# Editing an antibody against a bacterial Rieske domain

A tryptophan on a beta strand, with histidine-bearing loops nearby, marks the site where this antibody Fv is modelled to meet its target, a bacterial Rieske domain-containing protein. All structures and binding outcomes here are computed predictions, not measurements.

Target sequence: MSRENFHKACKVSELKEGVGKRVYLDDEEIAIFKVNEEIFALSNICPHQKARKIHEGFIEDHGVICPLHGWKFDLATGNLAPDRRGLKTYPLKIENGFVFVNVIKKELSW

Starting antibody: VH: EVQLVESGGGLVQPGGSLRLSCAASGFTISNRFMHWVRQAPGKGLEWVAGIFLAFGNTYYADSVKGRFTISADTSKNTAYLQMNSLRAEDTAVYYCARIPRNGFEEKDYWGQGTLVTVSS VL: DIQMTQSPSSLSASVGDRVTITCRASQDLGDILAWYQQKPGKAPKLLISWFGRRASGVPSRFSGSGSGTDFTLTISSLQPEDFATYYCQQNYEFPVTFGQGTKVEIK

Co-folded model of the target and the binder:
């Protein structure tokens, strides 16, 4: 069972169009992007070789391109393909000009 | 429509130099990994070099390191392969290619190939 | 470097036969492997992209399977136009590497 775990990440005004911002929330490294009026939160860790560089990525269409090997992840889903996960994504909300990110922790399996 | 057109192949003596061009249209090369792949007569495919201009990354096969240089000119939307100190074993058809970088991309693009012959 | 070993190096089959070609990688690739078809005098053409996904315009008789280090290209019912050489390819790390190729000949 997942519980909400919102953390204040940054001001909306700190986000530049298409430029990633790295934040650290509850021991997770997260990249935040603003693209065409939408805000996205994804893991900053590229799963390929665990590079902590997604915030340095290039935005193309609806994806972010990792600078190390050029893998392209969907911004909304983090996916590498329609049915393949790539980057963890995080729910977020905007309140009073701030971005809050829900850092959902995995429940104990047993 | 995406197209890749190679040029610059020809006959060259061992130790000589040659520059191949790959003119791209239908996309901006700075946003893609661009590759050179060669095929010696009767042999399989051998990757040679790759460039990702957006981040300044270049990569080479061991067989060509120190002799070949991949580059690009974004104003001409063209990638280049400068080949120095050519050897007989460099004789091949050279293709430039754009290949997928995730599972959403379902199409590759290759040029027609340009023949390089290294012979006395 | 990741070595890619294809088997067999060549085969002969009749129209309508089921054909399988295998590819072994020297390192775990997950599902990130591609298959190419090349006909004489032409550039290679993508058949199967990452995760076993067929490329645009590729007939459904072509399928890719496997993960980790062992991968298979299957042609469920060989057609005359499938006479070609087939290559597996990893782009998981540099240098990009291809298998040595499998030549498919029609009896």
């Amino acid at each position: 069972m997942s519980r909400e775990n919102f953390h204040k990440a940054c001001k909306v005004s700190e986000l530049k169009e298409g430029v990633g911002k790295r934040v650290y929330l509850d021991d997770e490294e997260i990249a935040i992007f603003k693209v065409n009026e939408e805000i996205f939160a994804l893991s900053n860790i590229c799963p390929h070789q665990k590079a902590r560089k997604i915030h340095e990525g290039f935005i193309e269409d609806h994806g972010v391109i990792c600078p190390l090997h050029g893998w392209k992840f969907d911004l909304a889903t983090g996916n590498l393909a329609p049915d393949r996960r790539g980057l963890k994504t995080y729910p977020l909300k905007i309140e009073n000009g701030f971005v809050f990110v829900n850092v959902i922790k995995k429940e104990l399996s047993w | 429509e995406v197209q890749l057109v190679e040029s610059g192949g020809g006959l060259v003596q061992p130790g000589g130099s040659l520059r191949l061009s790959c003119a791209a249209s239908g996309f901006t090369i700075s946003n893609r990994f661009m590759h050179w792949v060669r095929q010696a007569p009767g042999k399989g495919l051998e990757w040679v070099a790759g460039i990702f201009l957006a981040f300044g990354n270049t990569y080479y096969a061991d067989s060509v390191k120190g002799r070949f240089t991949i580059s690009a000119d974004t104003s001409k939307n063209t990638a280049y392969l400068q080949m120095n100190s050519l050897r007989a074993e460099d004789t091949a058809v050279y293709y430039c290619a754009r290949i997928p970088r995730n599972g959403f991309e379902e199409k590759d693009y290759w040029g027609q190939g340009t023949l390089v012959t290294v012979s006395s | 470097d990741i070595q890619m070993t294809q088997s067999p190096s060549s085969l002969s089959a009749s129209v309508g036969d089921r054909v399988t070609i295998t590819c072994r990688a020297s390192q775990d690739l997950g599902d990130i492997l591609a298959w190419y078809q090349q006909k004489p005098g032409k550039a290679p053409k993508l058949l199967i992209s990452w995760f076993g996904r067929r490329a645009s315009g590729v007939p459904s008789r072509f399928s890719g399977s496997g993960s980790g280090t062992d991968f298979t290209l299957t042609i469920s019912s060989l057609q005359p136009e499938d006479f070609a050489t087939y290559y597996c390819q990893q782009n998981y790390e540099f240098p990009v590497t291809f298998g040595q190729g499998t030549k498919v000949e029609i009896k």

HC and LC denote the antibody's heavy and light chains, each numbered sequentially rather than by an antibody scheme. Every variant is built on, and compared with, the template: the best design so far.

## HC N57D, R101D, N102G and F104Y

In silico, this variant's affinity declines sharply relative to the template. In the template, HC N57 hydrogen-bonds to the backbone of target P67 and L68, HC R101 forms a salt bridge with target E60, HC N102 bonds to the backbone of target K72, and HC F104 covers target N79 through P82. The variant cannot be placed reliably, so its contacts are unknown. An aspartate facing target E60 may be repelled, but no edit is tested alone.

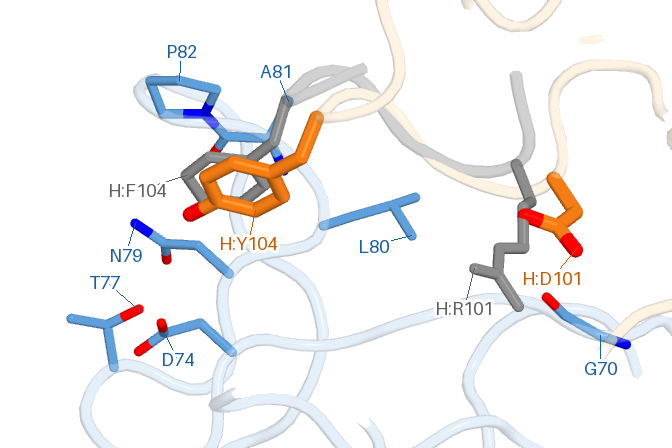
HC F104Y and R101D near target G70 and N79 through P82, with old side chains gray, new ones orange and target residues blue. Dashes in these pictures mark polar contacts in a single prediction; some don't hold up in repeat predictions, and the text doesn't count them.

## HC N31G, R32K, N102Y and F104V

The predicted effect on affinity is strongly detrimental. The edits replace HC N31, which rests on target F58, HC R32, which pairs with target E60, and again HC N102 and F104. No dependable pose emerges to explain the drop, though valine plausibly covers the target's loop less well than phenylalanine.

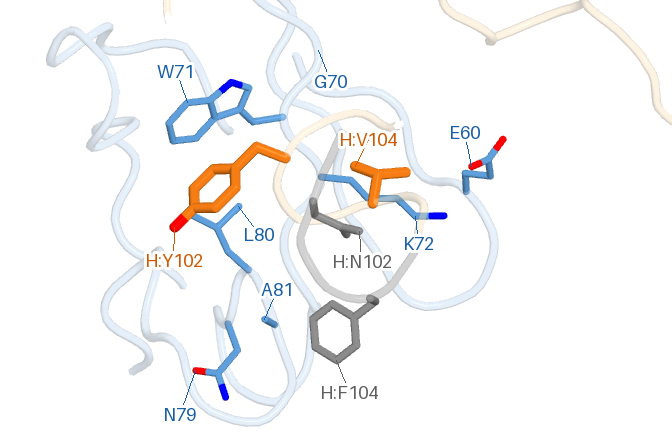
HC F104V and N102Y, overlaid on the template's pose, near target K72, N79, L80 and A81.

## HC N31R

With HC N31R, the antibody is predicted to bind more tightly. Both asparagine and arginine lie against target F58, so the contacts leave the gain unexplained. Arginine's long, cationic side chain may better suit an aromatic ring with acidic target E60 nearby. This variant becomes the template.

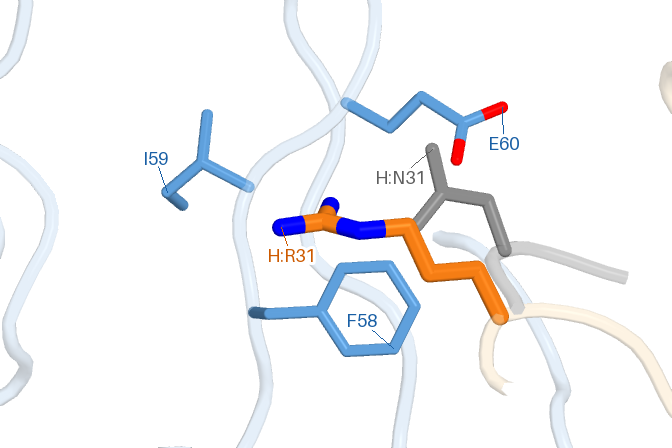
HC N31R beside target F58, I59 and E60.

## HC Y59S with LC F51R and Y92T

Computed affinity is on par with the template, which is kept. HC S59 loses the tyrosine's bond to the backbone of target L68. LC T92 retains a backbone bond to target H48 but gives up packing on target H48 and W71. LC R51 trades packing on target L80 and A81 for bonds to the backbone of target P82 and D83, which may offset those losses.

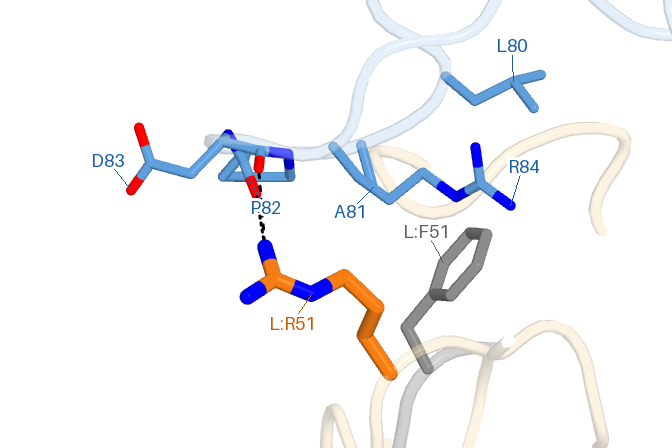
LC F51R beside target L80 through R84.

## HC F33Y and F104Y with LC F94Y

No effect on affinity is expected. Each tyrosine preserves its phenylalanine's packing: HC Y33 on target H69 and G70, LC Y94 on target H69, and HC Y104 on target K72 and N79 through P82. HC Y104 also bonds to the backbone of target N79. The hydroxyls seem to fit without net benefit, and the template stays.

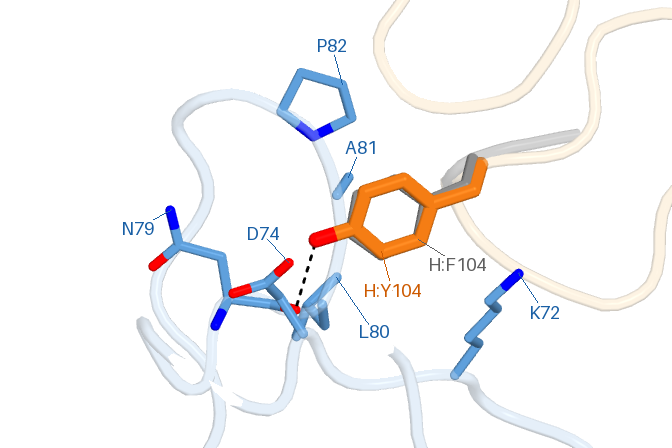
HC F104Y beside target K72 and N79 through P82.

## HC R32Y and G103Y with LC R53V

With these edits, the modelled antibody binds about as tightly as before. HC Y32 loses the salt bridge to target E60, and LC V53 leaves target P82. HC Y103 exchanges glycine's backbone bond to target L80 for packing on target A81 and P82, which HC F104 relinquishes. One ring apparently substitutes for another, and the template is unchanged.

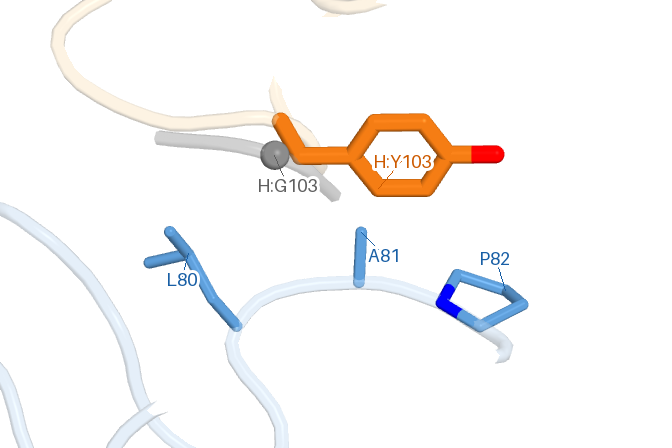
HC G103Y beside target L80, A81 and P82.

## HC F33L, F55V, Y59W and G103W

In silico, affinity falls below the template's. HC L33 loses the ring's contacts with target H69 and G70, while HC V55 keeps target P67 but no longer reaches target F58. HC W59 and W103 forfeit bonds to the backbone of target L68 and L80, respectively, although HC W103 settles against target A81 and P82. Thinner packing and lost hydrogen bonds could both contribute.

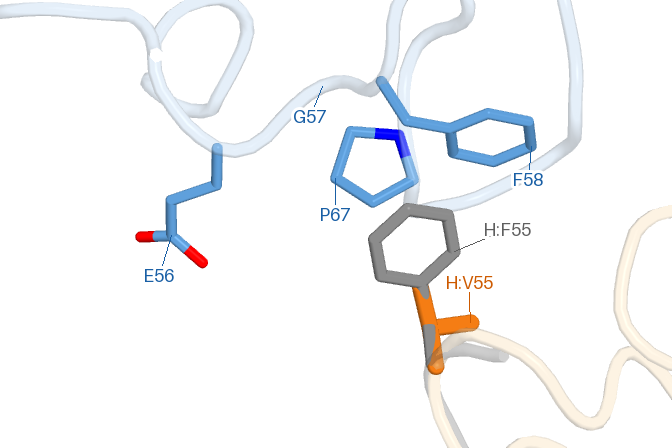
HC F55V beside target E56, G57, F58 and P67.

## HC R31N, R32S, Y59F and F104M

The computed effect on affinity is detrimental. HC N31 still meets target F58, but it undoes a favorable edit, probably accounting for part of the decline. HC S32 drops the salt bridge to target E60, and HC F59 lacks the hydroxyl that bonds to target L68. HC M104 holds target N79 through A81 but loses target K72 and P82.

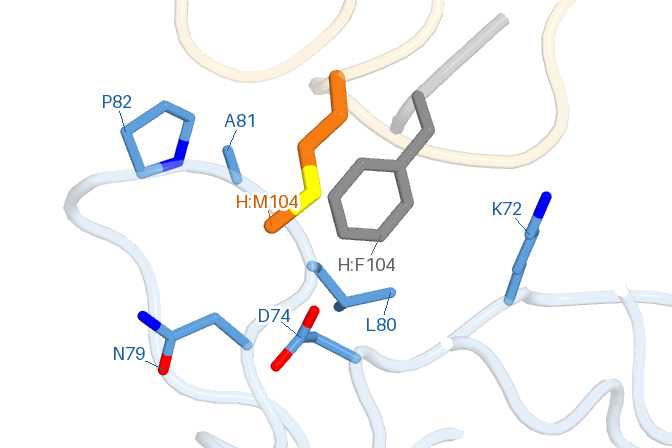
HC F104M beside target K72 and N79 through P82.

## HC R32P, F52Y, Y59P and G103E

With these edits, the antibody is predicted to bind far less tightly. In the template, HC F52 nestles among target F58, I65, P67 and G70, while HC R32, Y59 and G103 make polar contacts with target E60, L68 and L80, respectively. The variant's pose is too uncertain to interpret. Proline restricts the backbone and removes its amide hydrogen, so distorted binding loops are one possibility.

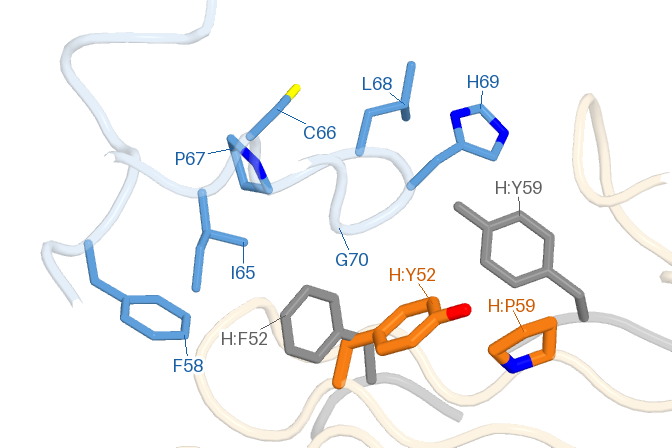
HC F52Y and Y59P near target F58 and I65 through G70.

## HC N57T with LC G30D, N91Q and E93D

Modelled affinity improves over the template. Where LC E93 only grazes target H48 and Q49, the shorter aspartate hydrogen-bonds to target Q49. LC D30 and Q91 come just within reach of target R84 and W71, respectively. HC T57 loses asparagine's bonds to the backbone of target P67 and L68, suggesting these are dispensable. The credit cannot be divided, and all four edits enter the template.

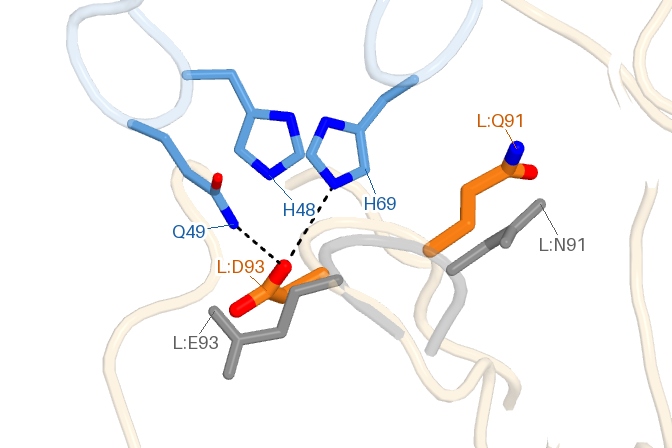
LC E93D and N91Q near target H48, Q49 and H69.

## HC G103L and F104W with LC D31E

The expected effect on affinity is severely detrimental. HC L103 touches target A81 but loses glycine's backbone bond to target L80. HC W104 adds bonds to the backbone of target K72 and L80, and LC E31 maintains the salt bridge to target R84. Meanwhile, HC R101 loses its bonds to target E60 and K72. Two enlarged neighbors may strain the HC loop, though the contacts do not clearly explain so large a drop.

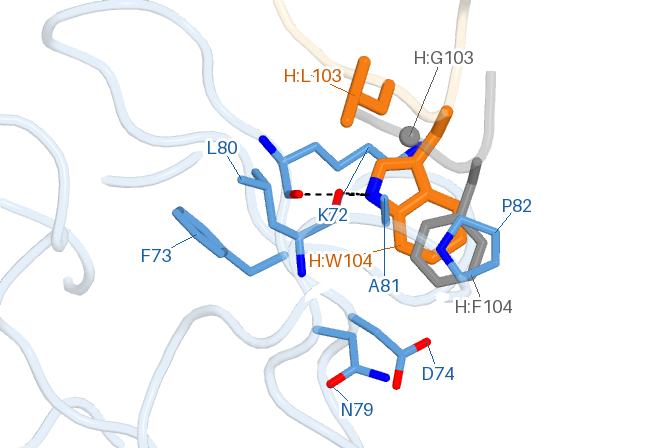
HC F104W and G103L beside target K72 and N79 through P82.

## HC L53S and A54I with LC D31G

With these edits, the antibody is computed to bind more tightly. HC A54 only brushes target F58, whereas isoleucine packs against its ring. HC position 53 makes no lasting contact either way, and LC G31 gives up the salt bridge to target R84. Added hydrophobic contact may outweigh that ion pair, although no edit is isolated. All three join the template.

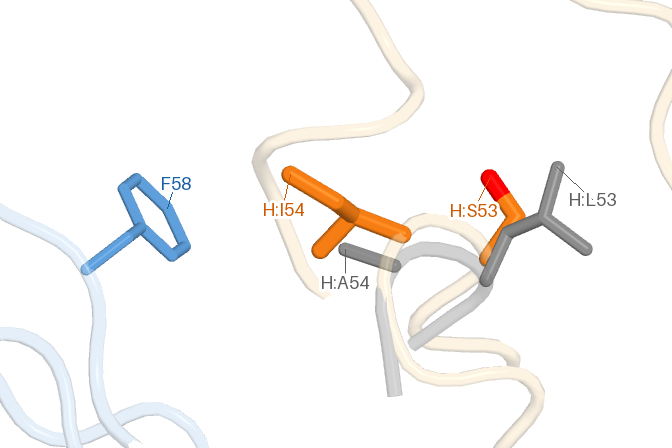
HC A54I and L53S near target F58.

## HC T57K and G103Y with LC R53K

In silico, affinity is level with the template, which is retained. HC K57 leans on target L68, which threonine only skims, and LC K53 loses target P82. HC Y103 again swaps the bond to target L80 for packing on target A81 and P82. HC R101 releases target E60 and its backbone bond to target K72, while HC R32 picks up target E60, so that rearrangement need not be costly.

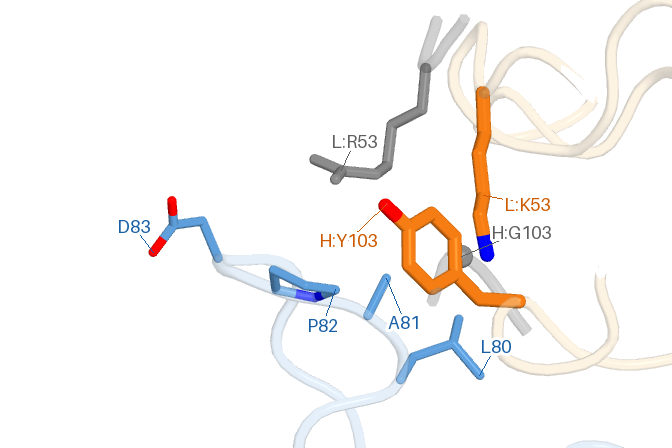
HC G103Y and LC R53K beside target L80 through D83.

## HC T28S, F52L, T58I and N102S

No change in affinity is predicted. HC positions 28 and 58 make no stable target contact before or after. HC L52 keeps only glancing contact with the patch that phenylalanine fills, and HC S102 touches target K72 without the former hydrogen bond. A new bond from HC T57 to the backbone of target P67 may partly compensate. The template stands.

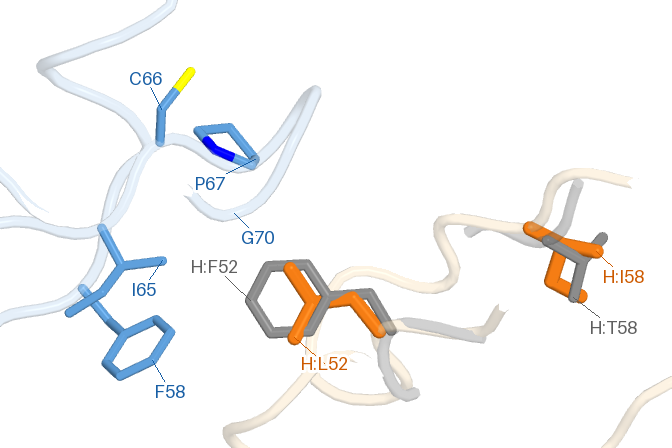
HC F52L and T58I near target F58, I65, P67 and G70.

## HC R101Y with LC Y92H and D93S

With these edits, the antibody is expected to bind much less tightly. HC Y101 gains packing on target I65 and G70 but reduces the salt bridge with target E60 to a hydrogen bond. LC H92 preserves the contacts with target H48, while LC S93 loses the aspartate's bond, which in this template goes to target H69. Either lost charge may matter, even though HC R32 steps in to pair with target E60.

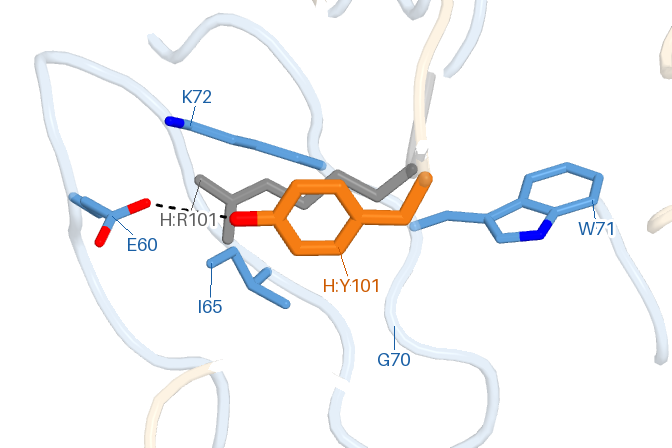
HC R101Y beside target E60, I65, G70 and K72.

## The resulting antibody

The best design carries HC N31R, L53S, A54I and N57T with LC G30D, D31G, N91Q and E93D. Its predicted binding is far better than the starting antibody's, with moderate confidence in the modelled interface.

Final sequence: VH: EVQLVESGGGLVQPGGSLRLSCAASGFTISRRFMHWVRQAPGKGLEWVAGIFSIFGTTYYADSVKGRFTISADTSKNTAYLQMNSLRAEDTAVYYCARIPRNGFEEKDYWGQGTLVTVSS VL: DIQMTQSPSSLSASVGDRVTITCRASQDLDGILAWYQQKPGKAPKLLISWFGRRASGVPSRFSGSGSGTDFTLTISSLQPEDFATYYCQQQYDFPVTFGQGTKVEIK

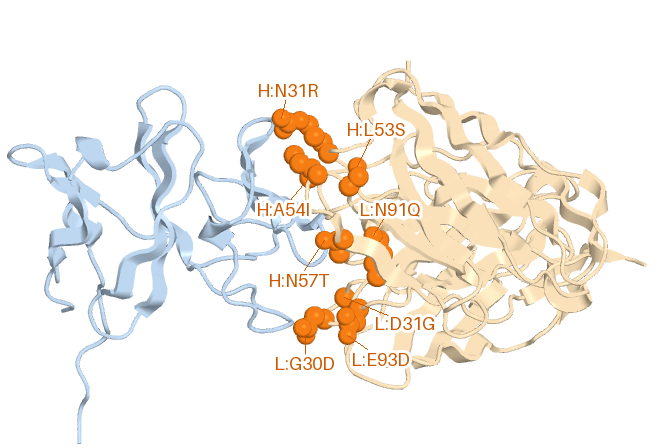
The final complex, with the target pale blue, the antibody pale orange and side chains that differ from the start as orange spheres.

## What this target wants from a binder

The predictions favor surrounding target F58, with arginine at HC 31 and hydrophobic side chains at HC 52, 54 and 55. Only the arginine's benefit is shown in isolation.

Aromatic rings carry much of the remaining interface: HC F33 and LC F94 on target H69, LC Y92 on target H48, LC W50 on target W71, and HC F104 and LC F51 on the loop around target L80. Tyrosine appears acceptable at HC 33, HC 104 and LC 94. The favored polar contacts join HC R101 to target E60, HC Y59, N102 and G103 to the target's backbone, and LC D93 to target Q49 or H69. The salt bridge to target R84 seems optional.

The predictions discourage replacing HC R101, giving HC 104 a nonaromatic side chain, enlarging HC 103 and 104 together, shrinking HC 33 and 55 together, and placing prolines at HC 32 and 59. Each of these cautions rests on combined edits, so individual contributions remain uncertain.